# Redesigning a nanobody against primo-2

The target was low molecular weight phosphotyrosine protein phosphatase 2 (primo-2) from Drosophila melanogaster.

Target sequence: MGKRSQKSSVLMVCVGNLCRSPIAEAVMRDLVARAGLQGEWHVESAGIEDWHSGHQPDERALNVLARHNIEYNGKARVLAPEDFLEFDYIFAMDLSNLAALRRMAPKGTTAKLLILGNFGLKPDERIIEDPYYDIGEASFEEIYRQCSIACRNFLKQARLKQIM

Starting nanobody, numbered sequentially: EVQLVESGGGLVQPGGSLTLSCAASGSTFSIYALAWYRQAPGKKRELVAGITSGGRTVYMDSVKGRFTISRDNAKNSVYLQMNSLRAEDTAVYYCAAHTWYEPYGRLDYWGQGTLVTVSS

Backbone model:
């Protein structure tokens, strides 16, 4: 069964769906809402590994989002083969994520597999680094900044139909 | 509920080697992400190396190629092999275990630390 929605669809992916991809999802969804595009865009996130399916995000991610007035109620889920056929864009946070996506992609994959940070970030900031082992919230705030720039740039390009 | 005990610290000359060990009691290590952090006097505690429950590793740039993290789930232990030691590696080294527990979210356990001094 193919897609039933006319919406453009975005899946944000990191390893565990606890730290980076929930921030990216929340930021993208907030940008879509502020632009009045909720009827045209669908946004989710998922993890490469299923270690934490059903868990809320890392508290530090939720705290950063709350400081920027973004509420997030999503739970971690694992990436499924169907996602590669149902989403238009699947975003990796880093090169390891992208490599995993390419290995997992089934024959007939229609999704574009992209690095989120390639949209508008300077070359030395394009990798959105895994903050799991970091102490405190500073790296989560940096991830929020990176996601804000990248999601805004991507949305602009997508609306001008310039995504390759 | 998980207790972590580091060992293997000490005085070593520049260029020398040292192996840090961390043993856990109270729980099976296999579900934890494990890491070594260090804190030099006057500095913030920083990640040195980490290893996921699935075995993927991460290293801070200044130790890549010199330090190796490994785990032995049967012995509930994590190790840090430190080679080609430099004066700037002098710090208290801490073992940490990170896990996710459904009703409480993320849980972090810390050891008490072991001192490594690199001095000529």
């Amino acid at each position: 069964m193919g897609k039933r929605s006319q919406k453009s669809s975005v899946l944000m992916v990191c390893v565990g769906n606890l730290c980076r991809s929930p921030i990216a999802e929340a930021v993208m969804r907030d940008l879509v809402a502020r632009a009045g595009l909720q009827g045209e865009w669908h946004v989710e996130s998922a993890g490469i590994e299923d270690w934490h399916s059903g868990h809320q995000p890392d508290e530090r991610a939720l705290n950063v989002l709350a400081r920027h007035n973004i509420e997030y109620n999503g739970k971690a889920r694992v990436l499924a083969p169907e996602d590669f056929l149902e989403f238009d864009y699947i975003f990796a946070m880093d090169l390891s994520n992208l490599a995993a996506l390419r290995r997992m992609a089934p024959k007939g994959t229609t999704a574009k597999l992209l690095i989120l940070g390639n949209f508008g970030l300077k070359p030395d900031e394009r990798i959105i680094e895994d903050p799991y082992y970091d102490i405190g919230e500073a790296s989560f705030e940096e991830i929020y900044r990176q996601c804000s720039i990248a999601c805004r740039n991507f949305l602009k390009q997508a609306r001008l139909k310039q995504i390759m | 509920e998980v207790q972590l005990v580091e060992s293997g610290g000490g005085l070593v000359q520049p260029g020398g080697s040292l192996t840090l060990s961390c043993a856990a009691s109270g729980s099976t290590f296999s579900i934890y992400a494990l890491a070594w952090y260090r804190q030099a006097p006057g500095k913030k505690r920083e990640l040195v190396a980490g290893i996921t429950s699935g075995g993927r590793t991460v290293y801070m740039d200044s130790v890549k190629g010199r330090f190796t993290i490994s785990r032995d789930n049967a012995k509930n232990s994590v190790y840090l092999q430190m080679n080609s030691l430099r004066a700037e590696d002098t710090a208290v080294y801490y073992c940490a275990a990170h896990t996710w527990y459904e009703p409480y979210g993320r849980l972090d356990y810390w050891g008490q630390g072991t001192l490594v001094t690199v001095s000529s």

All structures and binding outcomes described here were computed rather than measured.

## Trial 1: Ile31Arg

The Ile31Arg variant was predicted to bind as poorly as the starting design, which remained the incumbent, or best design so far. The change put a positive charge in CDR1, but neither binder could be placed reliably on the target, so contacts could not be compared.

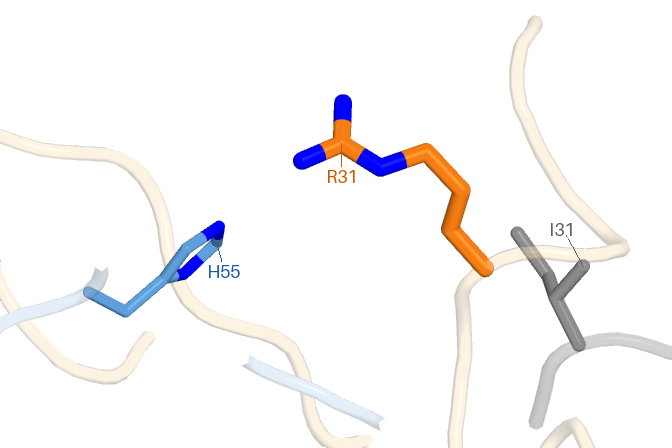
Ile31Arg near target His55, with the old side chain in gray, the new one in orange and the target in blue. In every panel, a dashed line is a polar contact in that particular model; the text goes by what most predictions agree on, which may be fewer bonds.

## Trial 2: Trp100Leu

Modelling suggested that Trp100Leu left binding just as poor, and the change was dropped. Trading a large aromatic ring in CDR3 for a smaller aliphatic group produced no dependable binding orientation.

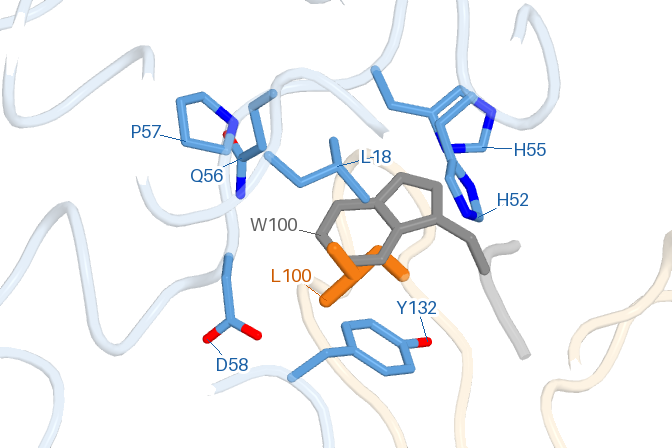
Trp100Leu among target residues including Leu18, His52, His55 and Tyr132.

## Trial 3: Val58Arg/Tyr101Ser/Gly105Ser

With Val58Arg/Tyr101Ser/Gly105Ser, predicted engagement was comparable to the incumbent's. A charge in CDR2 and two small hydroxyl side chains in CDR3 left the complex uncertain, and none was retained.

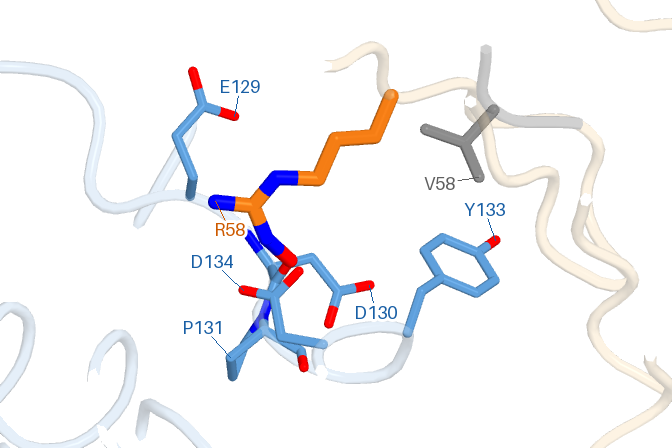
Val58Arg near target residues including Asp130, Tyr133 and Asp134.

## Trial 4: Tyr101Ser

The Tyr101Ser variant was predicted to be no different from the incumbent and was set aside. Removing this CDR3 ring did not settle the binder on the target.

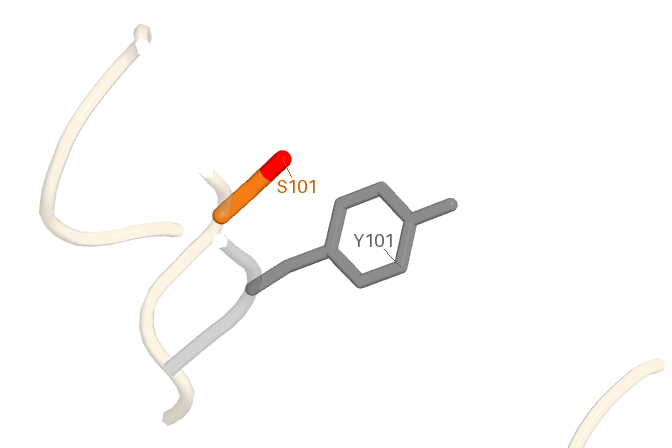
Tyr101Ser, with no target residue near enough to draw.

## Trial 5: Ala33Leu

Modelling indicated that Ala33Leu left binding equally poor. Extra hydrophobic bulk in CDR1 yielded no trustworthy interface, and the starting design stayed.

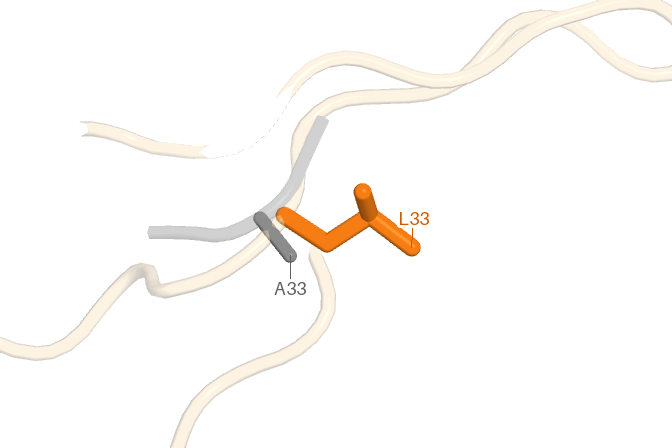
Ala33Leu, with the old binder overlaid on the new pose and no target residue nearby.

## Trial 6: Ile31Arg/Tyr101Ser

Predicted engagement with Ile31Arg/Tyr101Ser was as poor as before, although this variant became the incumbent. Both changes were carried forward without any reliable contacts to recommend them.

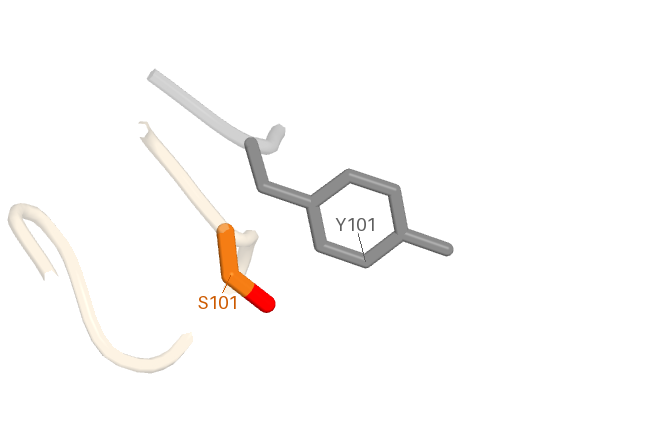
Tyr101Ser, with no target residue within drawing range.

## Trial 7: Arg31Ile/Val58Arg

The Arg31Ile/Val58Arg variant was predicted to bind much like the incumbent and was not kept. Moving a positive charge from CDR1 to CDR2 still left the orientation unresolved.

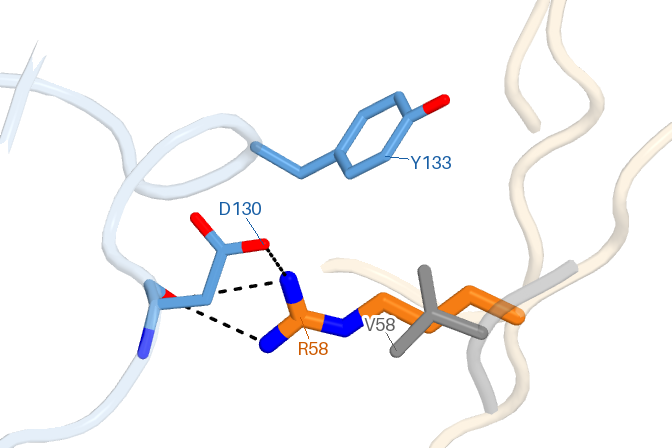
Val58Arg beside target Asp130 and Tyr133.

## Trial 8: Arg31Leu/Ser53Tyr/Val58Arg/Tyr104Gln

The modelled complex suggested that Arg31Leu/Ser53Tyr/Val58Arg/Tyr104Gln tightened binding greatly, and all four changes entered the incumbent.

A defined interface emerged. In CDR2, Arg58 formed a salt bridge with target Asp130, hydrogen-bonded to its backbone, and lay against both it and target Tyr133. Arginine suits such a site because its long side chain ends in a flat, positive hydrogen-bond donor. Binder Tyr53 rested against target Trp51, offering more surface than serine could. Binder Leu31 and Gln104 only grazed target Trp51 and Gln56, respectively.

No single change could take the credit, and Arg58 had been insufficient in trials 3 and 7.

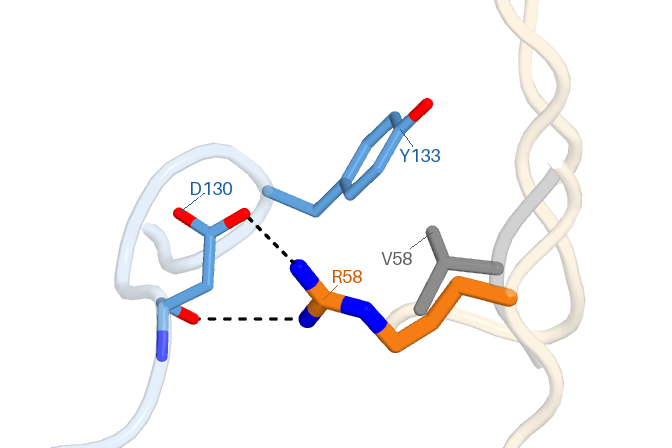
Val58Arg with target Asp130 and Tyr133.

## Trial 9: Phe29Ile/Arg56His/Arg58Glu/Glu102Asn/Arg106Tyr

Phe29Ile/Arg56His/Arg58Glu/Glu102Asn/Arg106Tyr sharply reduced predicted engagement and was rejected. The binder no longer had a reliable placement.

In the incumbent, Arg56, Arg58 and Arg106 formed salt bridges with target Glu49, Asp130 and Asp58, respectively, whereas binder Phe29 and Glu102 merely brushed the surface. Losing that charge pairing, and putting a negative glutamate where it would face target Asp130, was a plausible cause, although the five changes were not separated.

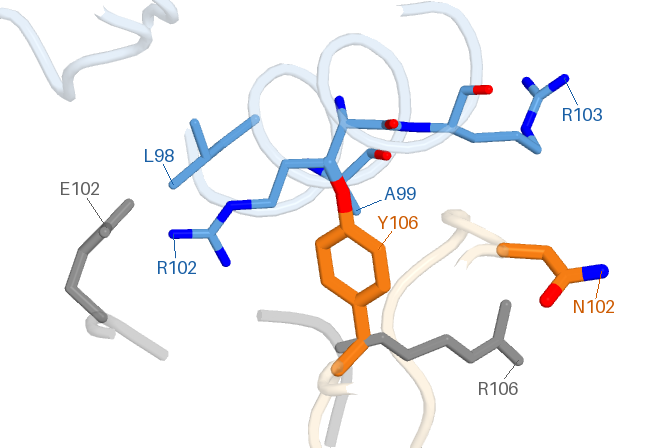
Arg106Tyr and Glu102Asn near target Leu98, Ala99, Arg102 and Arg103, with the old binder overlaid on the new pose.

## Trial 10: Tyr32Phe/Trp100Tyr/Gly105Asn

The Tyr32Phe/Trp100Tyr/Gly105Asn variant was predicted to be a weaker binder than the incumbent and was discarded.

Binder Tyr32 had hydrogen-bonded to target Glu49 and nestled against target Trp51, His52 and Tyr132. Phenylalanine, lacking the hydroxyl, held no lasting contact. In CDR3, Tyr100 gave up target His55 but gained target Tyr132 and a hydrogen bond to target Asp58, while Asn105 met target Glu59. The binder also shifted, and its Ala33 and Tyr37 lost their packing against target Tyr133 and Ile135, respectively. The new contacts apparently did not repay these losses.

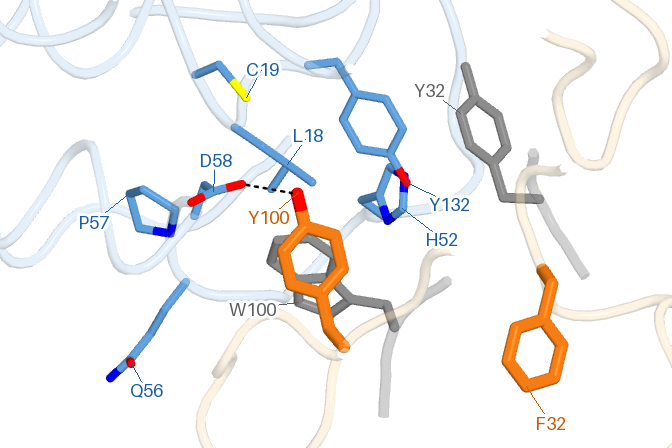
Trp100Tyr and Tyr32Phe among target residues including Leu18, His52, Asp58 and Tyr132.

## Trial 11: Leu31Ile/Tyr53His/Gln104Tyr

The modelled complex suggested that Leu31Ile/Tyr53His/Gln104Tyr loosened binding greatly, so the incumbent stood.

Local differences were modest: binder His53 still lay against target Trp51, Ile31 made no persistent contact, and Tyr104 skimmed target Glu59. However, the binder's unchanged Tyr32 lost its hydrogen bond to target Glu49 and its packing against target Trp51 and His52. The harm may therefore have been indirect, involving the same position as in trial 10.

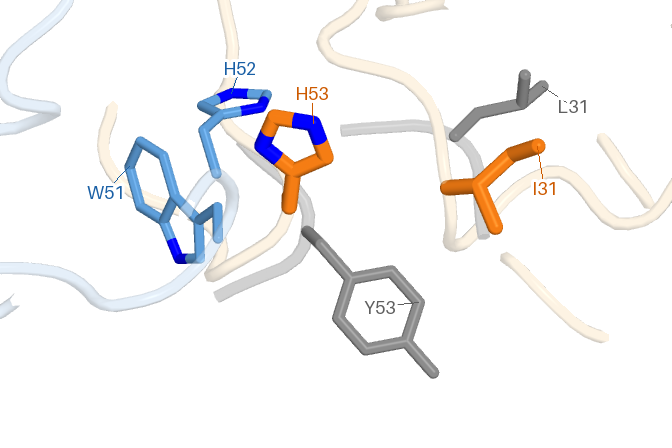
Tyr53His and Leu31Ile near target Trp51 and His52.

## Trial 12: Ser30Arg/Leu31Ile/Arg56Lys/Gln104Ser/Leu107Thr

Ser30Arg/Leu31Ile/Arg56Lys/Gln104Ser/Leu107Thr improved predicted engagement, and the variant became the incumbent.

Binder Arg30 leaned against target Trp51, which serine had only grazed, and a cationic group can pair well with an indole ring. Yet binder Lys56 lost arginine's salt bridge to target Glu49 and its contact with target Val15. Binder positions 31 and 104 stayed peripheral, and 107 remained out of steady contact. The contacts did not clearly explain the gain, though it suggested that Ile31 was tolerable despite trial 11.

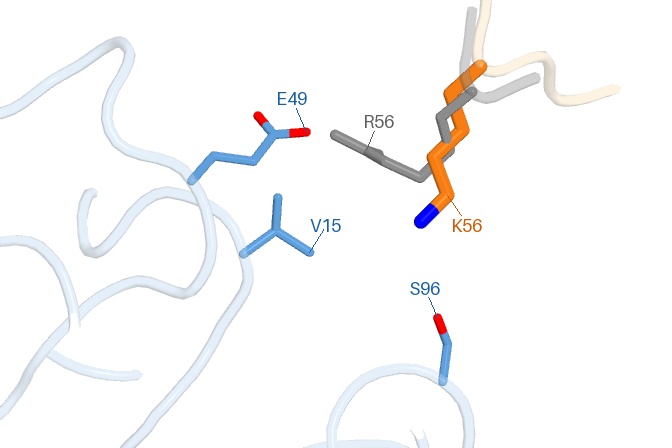
Arg56Lys near target Val15, Glu49 and Ser96.

## Trial 13: Arg30Ser/Leu34Met/Lys56Arg

The Arg30Ser/Leu34Met/Lys56Arg variant was predicted to bind about as well as the incumbent and was not adopted.

Binder Ser30 now also packed against target Trp51, while Met34, like leucine, made no stable contact. Binder Arg56 regained its salt bridge to target Glu49, but Arg58 lost its bridge to target Asp130, so the effects may have cancelled. The result also cautioned against crediting Arg30 with the previous gain.

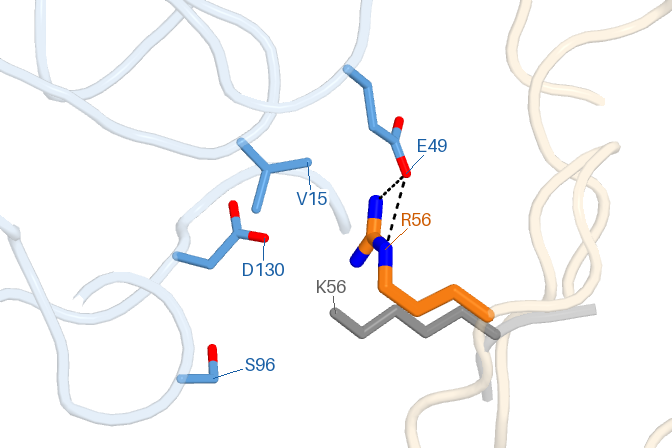
Lys56Arg near target Val15, Glu49, Ser96 and Asp130.

## Trial 14: Gly105Met

The modelled complex suggested that Gly105Met loosened binding slightly, and glycine was retained.

Glycine had brushed target Gln56, and the much larger methionine added only a glancing contact with target Glu59. Binder Trp100 gained contacts with target His52 and Tyr132 and a hydrogen bond to the target Gln56 backbone, but the backbone of binder Ile51 lost its hydrogen bond to target Tyr133. That loss, or reduced CDR3 flexibility, may have narrowly outweighed the gains.

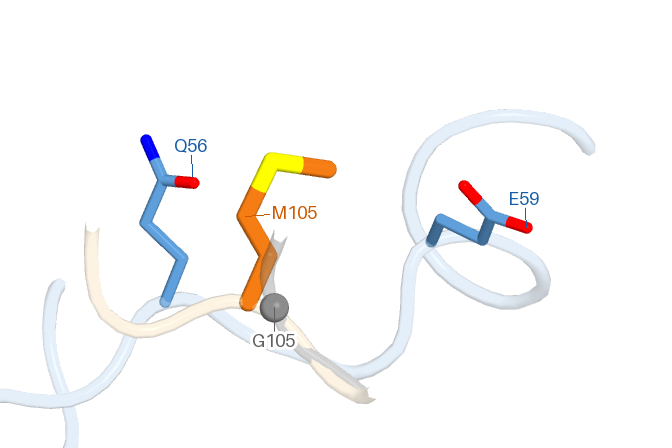
Gly105Met near target Gln56 and Glu59.

## The resulting design and the target's preferences

The best design overall came from trial 12. It carried Ser30Arg/Ser53Tyr/Arg56Lys/Val58Arg/Tyr101Ser/Tyr104Ser/Leu107Thr relative to the start, had a confidently modelled interface and was predicted to bind far better.

Final sequence: EVQLVESGGGLVQPGGSLTLSCAASGSTFRIYALAWYRQAPGKKRELVAGITYGGKTRYMDSVKGRFTISRDNAKNSVYLQMNSLRAEDTAVYYCAAHTWSEPSGRTDYWGQGTLVTVSS

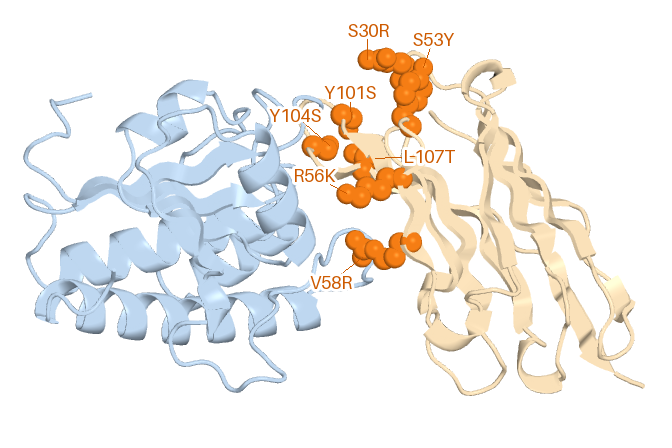
The final complex, with the target pale blue, the binder pale orange and side chains that differ from the start as orange spheres.

The predictions favored a binder that covered the target's aromatic loop residues. Binder Arg30, Tyr32 and Tyr53 gathered around target Trp51, with Tyr32 also hydrogen-bonding to target Glu49. Target Tyr133 lay against binder Ala33, Ala35, Tyr37, Leu47 and His98 and hydrogen-bonded to the binder's Ile51 backbone. Framework Tyr37, Arg45 and Trp110 covered target Ile135, and the broad ring of binder Trp100 spanned target Leu18, His55, Gln56 and Pro57. Many of these binder positions were never varied.

The predictions also favored arginines at binder positions 58 and 106, opposite target Asp130 and Asp58, whereas the salt bridge from position 56 appeared dispensable. They argued against replacing those two arginines, giving up tyrosine at 32 or 53, restoring tyrosine at 104, or enlarging Gly105. Only the last was tested alone, and its predicted cost was slight, so the other cautions remained inferences from grouped changes.